Researcher: The target is the lipoprotein YajG: MGVTVSINGADQRTDQALAKINRDGQLIVLTPSRDLRFLLQEALEKQMSARGYMIGTGGPVALQIVVNQLYADVSEGNLRHNITARADISIISQAANGNKQVKNYRSTYNVQGALTATNEKITNAVNTVLGDVINDMAQDTTVSSFIKANA

The starting design is a 70-residue minibinder: MESERERRNKEKKRALQAILQELQKTDLSEEEKMAKAKELFLKRFGDSDENRKLFKRVIENLKAFWPLLQ

This is the structural model for those sequences.
Amino acid sequence: MGVTVSINGADQRTDQALAKINRDGQLIVLTPSRDLRFLLQEALEKQMSARGYMIGTGGPVALQIVVNQLYADVSEGNLRHNITARADISIISQAANGNKQVKNYRSTYNVQGALTATNEKITNAVNTVLGDVINDMAQDTTVSSFIKANA
Amino acid sequence: MESERERRNKEKKRALQAILQELQKTDLSEEEKMAKAKELFLKRFGDSDENRKLFKRVIENLKAFWPLLQ
């Protein structure tokens, strides 16, 4: 029957900004609308519950989901812009026996366009790489395999 | 290195996310948004068992969190 796992989110980014864009000498900073720690924790909790795990304390394995990078680099030339978004997210699995595993999920997305990049286009690029990671986590068996081996 | 199949599926997942993001701007009900998203996705990539399963899987992963950031 279902093994109990604990799950918590962490944010190891040194800068919370998703993007910084210079507009006519003014710096525009885009920030997340929700706390990424809790967003990622909820996503992982739902995924692990769907796999048959109980979410709680006192089980044999603790999971931590960590955002290491989530941002877009925006470059604008005379006639065109380029947006490169990156996500780097880790799931750290820690067993009571001392065994530890880190699984990294990374995604990159590049898009170009005419003139300046809109805030919406930049936000969509960041959402794209975050969605990639969430979808990759949903299909990955590495965390479940660790739990089975150490529970 | 991603395989060609993994790359194609990633493209389809990203397209579905884009469709959902545009539908969030509308006043449609959640049920109407999901129906329209399915219609647009299958029209773009073809109505196949594989694509219907992919749609369902992606929606189940993203439904509670979409849009992820605003």

Where does it sit?

Modeller: It lies against the target helices bearing Leu39 to Lys46 and Glu120 to Asn135, plus neighbouring strands and the loop around Ser33. The binder contributes its first helix and the tail after its third helix. All structures and outcomes here are computed rather than measured, and real binding may differ. Each mutant is compared with its parent, the best design so far.

Researcher: In the binder's tail, Phe65 touches target Glu42, Ala43 and Lys46, and Leu69 touches target Leu18, Pro32 and Val126. Rate Phe65 to Tyr with Leu69 to Phe as positive, negative or null for predicted affinity.

Modeller: Negative, most likely, so the parent stays. Tyr65 moves to target Leu39, Leu130 and Ile134, losing the backbone hydrogen bond that Phe65 makes to target Arg34. Phe69 keeps target Leu18 but leaves Pro32. The larger side chains may seat the tail less well.

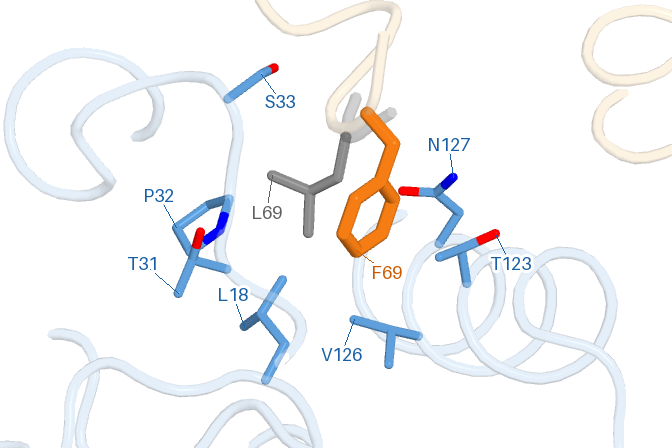
Leu69 to Phe near target Leu18, Pro32 and Val126, with the old side chain gray, the new one orange and target residues blue. Throughout, dashed lines are the polar contacts of just the one model drawn; a bond that most other predictions lack is treated as absent in the text.

Researcher: Binder Arg14, in the first helix, forms a salt bridge with target Asp132, hydrogen-bonds to the Thr108 backbone and rests on Tyr109 and Thr128. Is the binder predicted weaker or stronger with Arg14 to Gly and Phe65 to Val?

Modeller: Much weaker in the prediction, with no reliable placement on the target. Glycine removes all of arginine's side-chain interactions and may loosen the helix, though the smaller valine could also contribute.

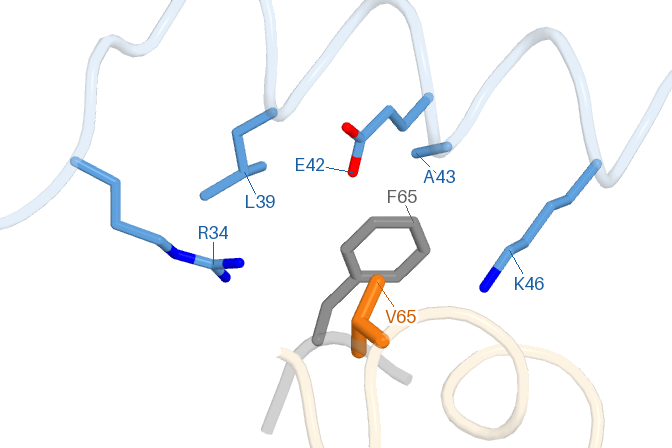
Phe65 to Val, laid onto the parent's pose, near target Glu42, Ala43 and Lys46.

Researcher: Binder Lys13 touches target Asn135. In the binder's third helix, Arg57 grazes target Gln139 and Ile59 has no lasting contact. True or false: Lys13 to Arg, Arg57 to Lys and Ile59 to Leu weaken predicted binding.

Modeller: False; predicted binding barely shifts, and the parent stays. Arg13 and Lys57 keep the same partners, as suits substitutions that preserve charge. Binder Asn61 gains a hydrogen bond to target Asn135, while binder Gln21 loses one to target Asn124.

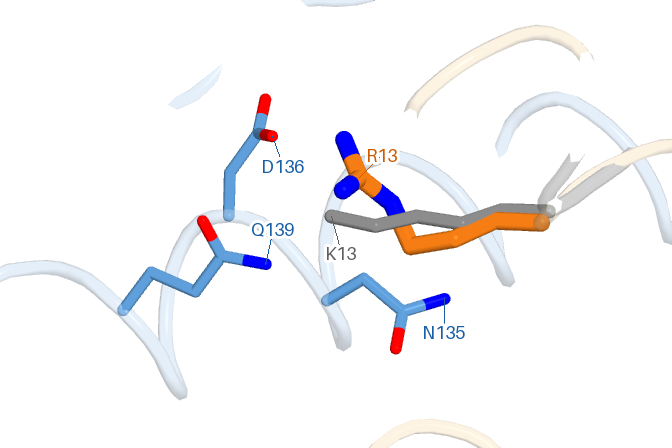
Lys13 to Arg near target Asn135, Asp136 and Gln139.

Researcher: Binder Leu68 rests against target Leu130 and Ile134. Is predicted binding diminished by Leu68 to Ala with Arg14 to Tyr?

Modeller: Yes, it is predicted to fall sharply, and the placement is uncertain. Tyrosine cannot supply a positive charge for target Asp132, and alanine offers much less hydrophobic surface. Either loss could be responsible.

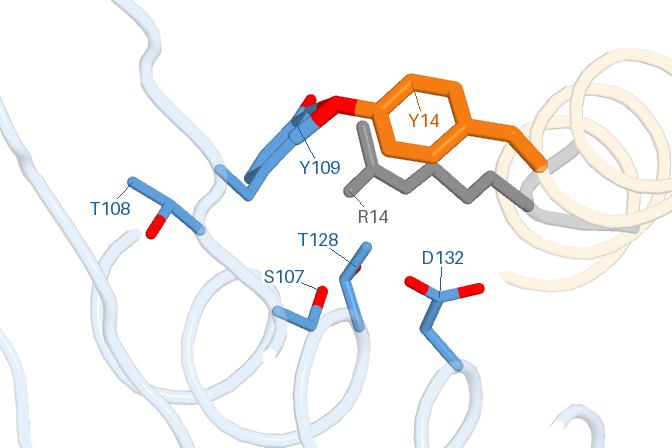
Arg14 to Tyr near target Thr108, Tyr109 and Asp132.

Researcher: Rate Arg57 to Leu, beside target Gln139, with Leu69 to Ser, beside target Leu18 and Val126, for predicted affinity.

Modeller: Probably negative, and no dependable pose emerges. A small polar serine seems a poor match for that hydrophobic patch, although its effect is not separated from that of Leu57.

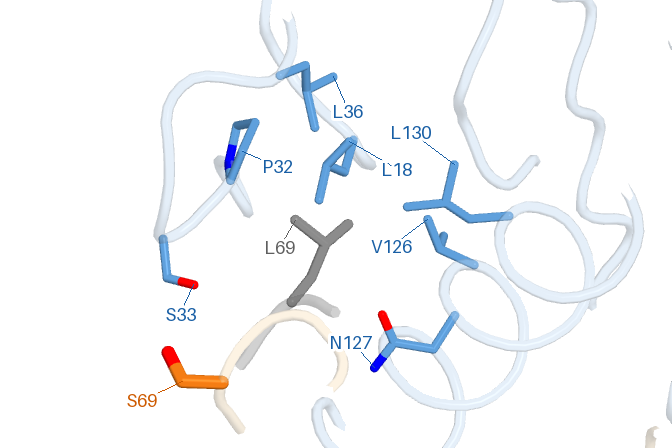
Leu69 to Ser, laid onto the parent's pose, near target Leu18, Pro32 and Val126.

Researcher: Binder Val58 brushes target Asn135, and the backbone of binder Gln70 hydrogen-bonds to target Ser33. Weaker or stronger, as modelled: Arg14 to Val, Val58 to Leu and Gln70 to Asn?

Modeller: Far weaker as modelled, with no trustworthy contacts to read. Valine lacks arginine's reach and charge and is less comfortable in a helix, making position 14 the likeliest cause.

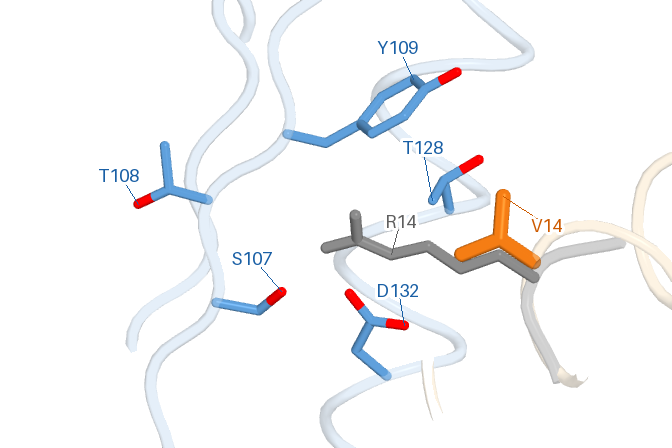
Arg14 to Val, laid onto the parent's pose, near target Tyr109, Thr128 and Asp132.

Researcher: True or false: Arg14 to His, facing target Asp132, with Phe65 to Tyr, facing target Ala43, gives a weaker predicted binder.

Modeller: True, it is expected to be weaker, and its position is unresolved. Histidine can hydrogen-bond, but it is short and mostly neutral, so it probably cannot replace the salt bridge.

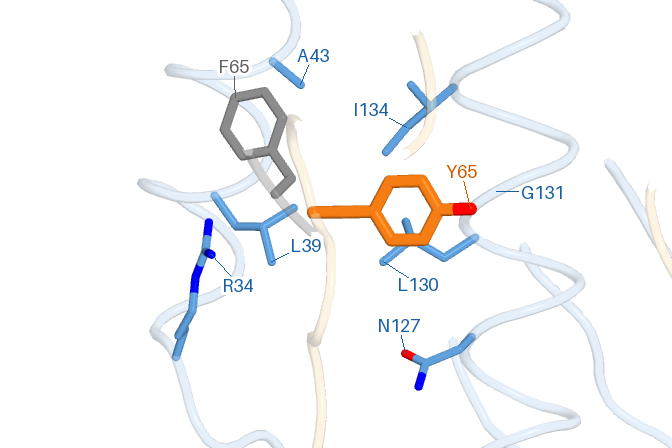
Phe65 to Tyr near target Leu39, Leu130 and Ile134.

Researcher: Binder Asn61 lightly contacts target Gln47, Ile134, Asn135 and Ala138. Is modelled binding diminished with Arg14 to Tyr, Arg57 to Met and Asn61 to Ile?

Modeller: Yes, greatly diminished in the model, which finds no convincing arrangement. Losing Arg14 is again a plausible reason, and Ile61 also removes a hydrogen-bonding group near polar target residues.

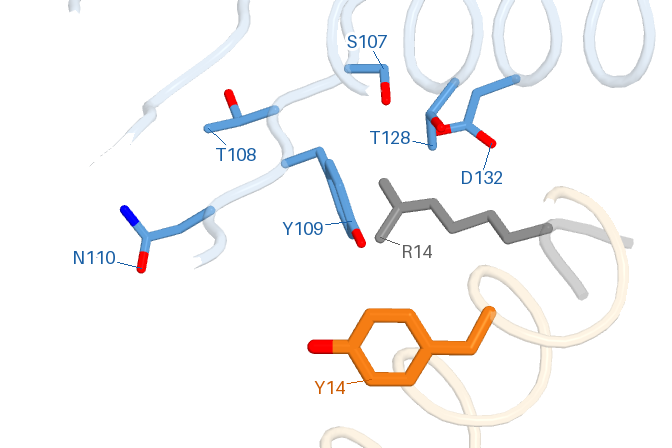
Arg14 to Tyr, laid onto the parent's pose, near target Thr108, Tyr109 and Asp132.

Researcher: Binder Phe65, Leu68 and Leu69 cover target Ala43, Leu130 and Leu18, respectively. How do Phe65 to Ile, Leu68 to Ser and Leu69 to Pro rate for predicted affinity?

Modeller: Strongly negative, most likely, with no settled pose. Serine removes hydrophobic bulk, while proline constrains the backbone and has no amide hydrogen to donate. Ile65 cannot be judged separately. The starting design remains the parent.

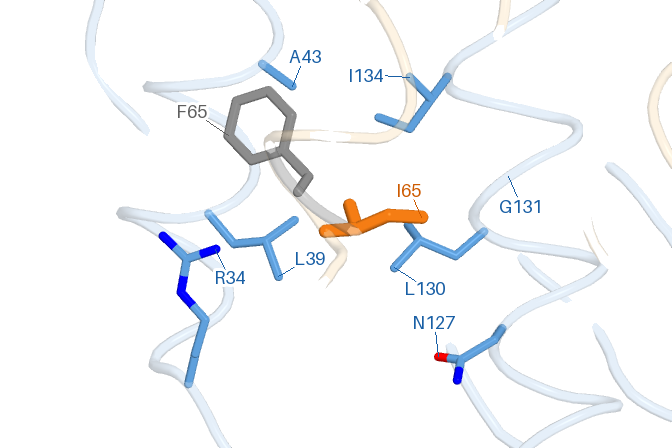
Phe65 to Ile near target Leu39, Ala43 and Ile134.

Researcher: Binder Lys13 and Arg57 sit by target Asn135 and Gln139, and binder Phe65 by target Glu42, Ala43 and Lys46. Is predicted binding weaker or stronger with Lys13 to Arg, Arg57 to Asn and Phe65 to Ile?

Modeller: Stronger, by prediction, and this mutant becomes the parent. Ile65 keeps the backbone bond to target Arg34 and nestles against Ala43 and Ile134. Arg13 stays on target Asn135, Asn57 has no regular partner, and binder Asn61 engages target Asn135 and Ala138. A branched aliphatic side chain may fit well between the target helices, but the gain belongs to the whole set.

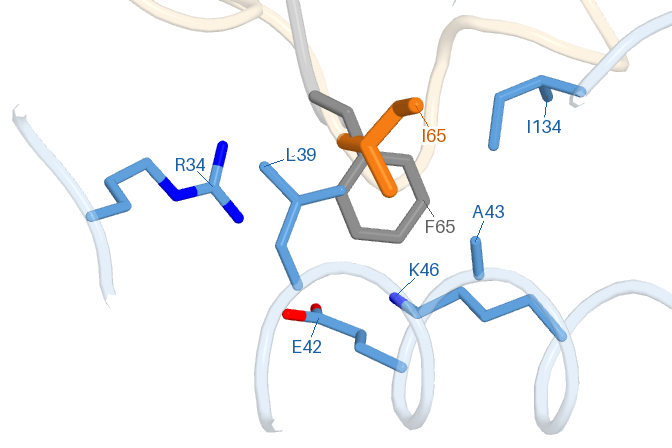
Phe65 to Ile near target Arg34, Ala43 and Ile134.

Researcher: The backbone of binder Pro67 bonds to target Arg34. Binder Leu69 now touches target Leu18, Leu36 and Leu130, with a backbone bond to Asn127. True or false: Pro67 to Leu with Leu69 to Pro weakens predicted binding.

Modeller: True, the prediction is weaker. Both hydrogen bonds disappear, Leu67 only skims the surface, and Pro69 rests on target Thr123. Moving the proline probably bends the tail away from the target's leucines.

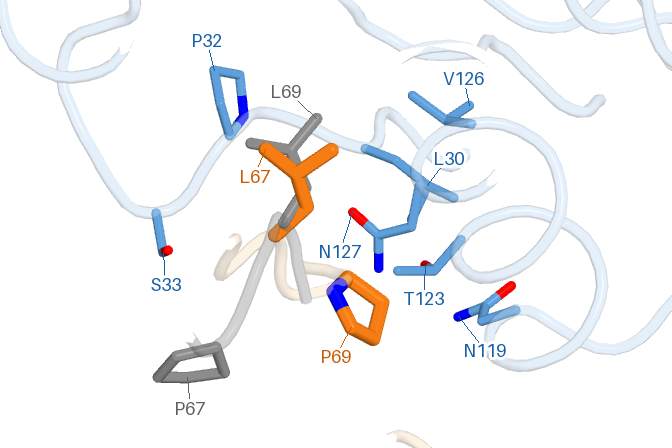
Leu69 to Pro and Pro67 to Leu near target Ser33, Thr123 and Asn127, with the parent laid onto the new pose.

Researcher: Binder Glu60, in the third helix, has no consistent contact, and binder Ala64, in the tail, touches target Lys46. Is predicted binding diminished with Glu60 to Phe and Ala64 to Asp?

Modeller: No, it is predicted to be enhanced, and both carry forward. Asp64 forms a salt bridge with target Lys46. Phe60 lies against target Lys46 and Ala50, and its backbone bonds to that lysine. Together they appear to use both the lysine's charged tip and its hydrocarbon stem. Binder Arg13 also gains a salt bridge with target Asp136.

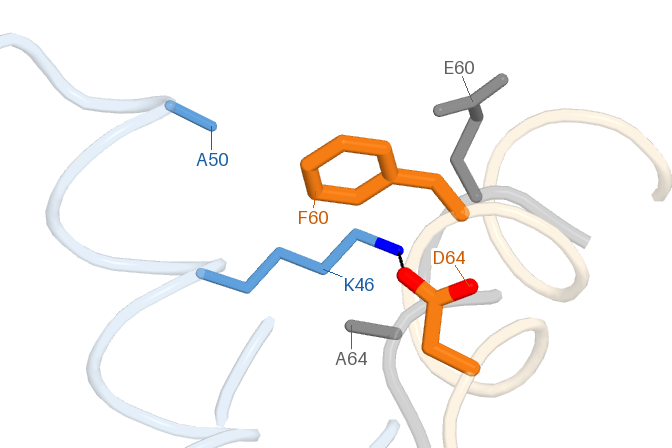
Ala64 to Asp and Glu60 to Phe near target Lys46 and Ala50.

Researcher: Binder Arg14 and Lys25 pair with target Asp132 and Glu120, and binder Leu69 touches target Leu18 and Pro32. Rate Arg14 to Lys, Lys25 to Tyr and Leu69 to Arg for predicted affinity.

Modeller: Very negative, most likely. The binder shifts, leaving Lys14 scarcely reaching target Asp132 and Arg69 only brushing target Ser33. Tyr25 contacts target Glu120 and Asn124, but without a salt bridge. Charge alone may be insufficient at position 14, though putting a charge at hydrophobic position 69 could also explain the drop.

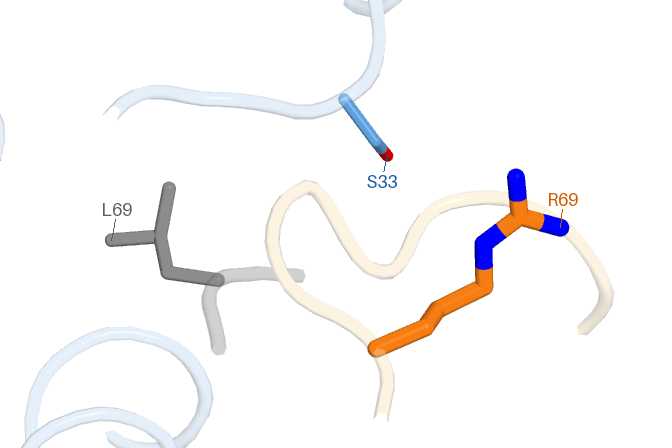
Leu69 to Arg near target Ser33, with the parent laid onto the new pose.

Researcher: Binder Trp66 leans on target Asn127. Weaker or stronger in the prediction: Trp66 to Asp, combined with Pro67 to Leu and Leu69 to Pro?

Modeller: Predicted weaker. The backbones of Asp66 and Leu67 bond to target Ser33, and Leu67 reaches target Leu39 and Leu130. However, Pro69 leaves target Leu18, and binder Asp64 loses its salt bridge. The new contacts apparently do not repay those losses.

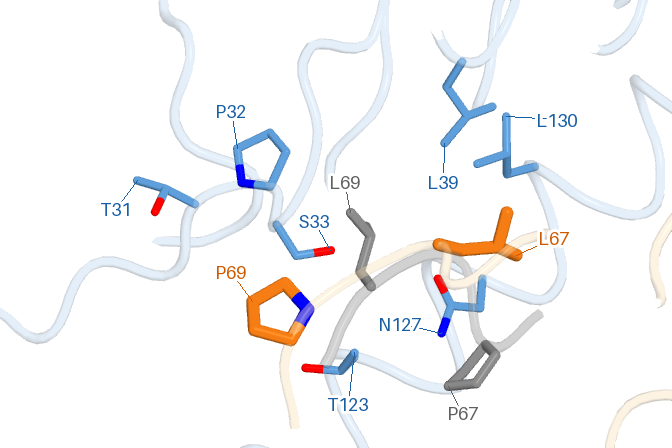
Leu69 to Pro and Pro67 to Leu near target Ser33, Leu39 and Leu130, with the parent laid onto the new pose.

Researcher: True or false: Asp64 to Gln, at the bridge to target Lys46, with Leu69 to Tyr, at target Leu18 and Pro32, lowers predicted affinity.

Modeller: True, it is expected to fall. Neutral Gln64 touches target Ala43 and Lys46 but cannot form the bridge. Tyr69, like phenylalanine earlier, keeps target Leu18 and leaves Pro32 for Thr123, Val126 and Asn127. Both the lost charge and the bulky ring may matter.

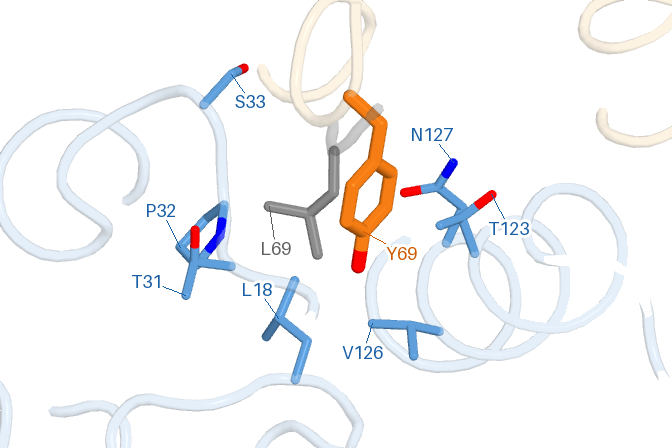
Leu69 to Tyr near target Leu18, Thr123 and Val126.

Researcher: Binder Arg13 pairs with target Asp136, and binder Leu68 covers target Leu39, Leu130 and Ile134. Is computed binding diminished with Arg13 to Trp, Leu68 to Lys and Leu69 to Val?

Modeller: Yes, computed binding drops steeply, and the pose moves. Trp13 contacts target Asp132, Asn135 and Asp136 without a salt bridge. Lys68 leaves the hydrophobic patch for backbone bonds with target Ser33, and Val69 moves to target Leu30 and Thr123. The cost of burying a lysine may displace the tail.

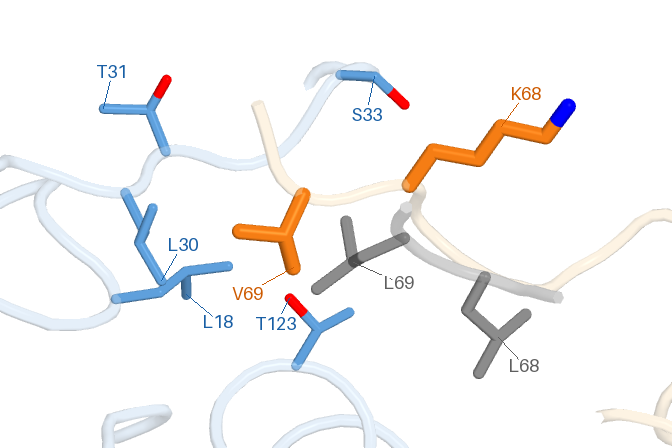
Leu69 to Val and Leu68 to Lys near target Leu30, Ser33 and Thr123, with the parent laid onto the new pose.

Researcher: Binder Met1, at the N-terminus, and Leu16, in the first helix, lack regular target partners, while binder Trp66 touches target Asn127. Rate Met1 to Ser, Leu16 to Ala and Trp66 to Asp for predicted affinity.

Modeller: Positive, most likely, and this becomes the parent. Ser1 and Ala16 remain off the interface, and Asp66 only grazes target Arg34 and Asn127. Binder Leu62 and Ile65 gain packing against target Gly131 and Leu39, respectively, while binder Arg13 loses its salt bridge. The tryptophan seems dispensable, but the contacts do not clearly explain the gain.

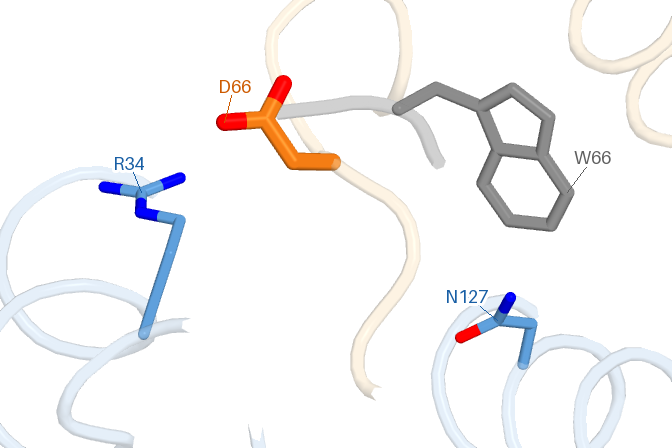
Trp66 to Asp near target Arg34 and Asn127.

Researcher: Binder Arg8, in the first helix, makes no persistent contact, and binder Lys63, in the tail, lies near the like charge of target Lys46. Is the model's binder weaker or stronger with Arg8 to Glu and Lys63 to Val?

Modeller: Predicted much weaker, with no reliable pose, despite removing an apparent repulsion. The contacts do not explain this; an effect on the binder's own fold is possible.

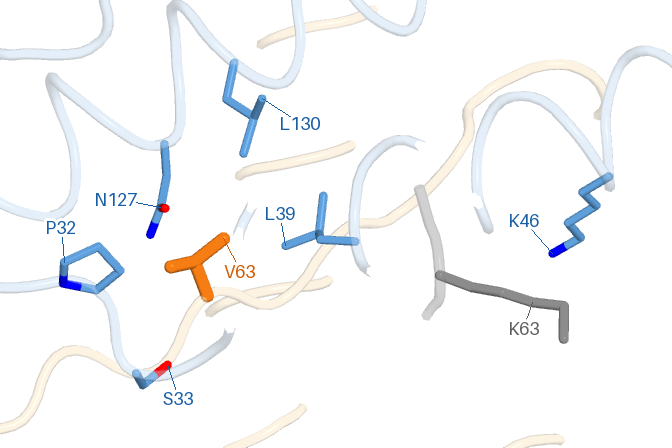
Lys63 to Val, laid onto the parent's pose, with target Leu39, Lys46 and Leu130.

Researcher: Binder Arg13 touches target Asn135 and Gln139, binder Lys25 pairs with target Glu120, and binder Leu69 now meets target Leu18, Leu30, Thr31 and Thr123. True or false: Arg13 to Gln, Lys25 to His and Leu69 to Asn weaken predicted binding.

Modeller: True, it weakens in the prediction. Gln13 keeps target Asn135, but His25 loses the salt bridge and Asn69 merely skims target Ser33. Binder Leu68 also leaves target Leu130, suggesting that a polar residue at 69 unsettles its neighbour.

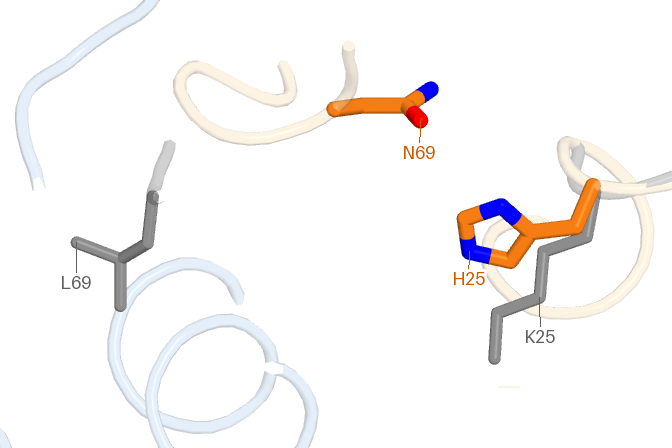
Leu69 to Asn and Lys25 to His, with the parent laid onto the new pose and no target residue close enough to draw.

Researcher: Which design is best overall?

Modeller: The one carrying Ser1, Arg13, Ala16, Asn57, Phe60, Asp64, Ile65 and Asp66. It is predicted to bind far better than the start, with a confidently modelled interface: SESERERRNKEKRRAAQAILQELQKTDLSEEEKMAKAKELFLKRFGDSDENRKLFKNVIFNLKDIDPLLQ

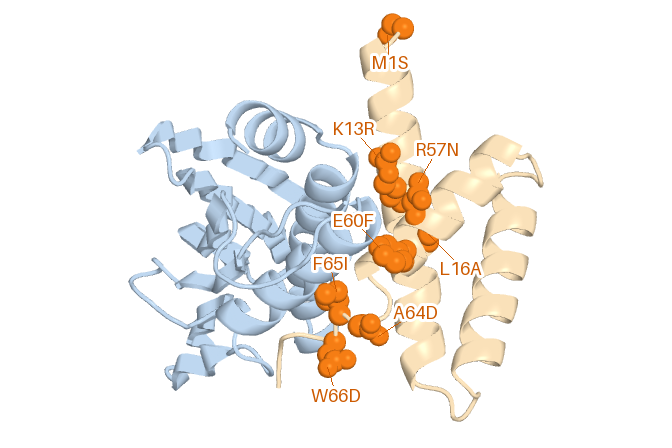
The final complex, with the target pale blue, the binder pale orange and side chains that differ from the start as orange spheres.

Researcher: What does this target want from a binder?

Modeller: The substitutions come in groups, so individual preferences are inferences. On the binder's first helix, the predictions favor arginine at 14, reaching target Asp132 and the Thr108 backbone, and more tentatively lysine at 25 opposite target Glu120. Around target Lys46, they favor phenylalanine at binder position 60 and aspartate at 64.

In the tail, they favor aliphatic side chains: Ile65 against target Leu39 and Ile134, Leu68 against target Leu130, and Leu69 against target Leu18 and Leu30. Binder Pro67 and Leu68 add backbone bonds to target Ser33. The predictions disfavor replacing binder Arg14, shrinking or charging Leu68, moving the proline, making position 69 polar, charged or aromatic, and combining Glu8 with Val63.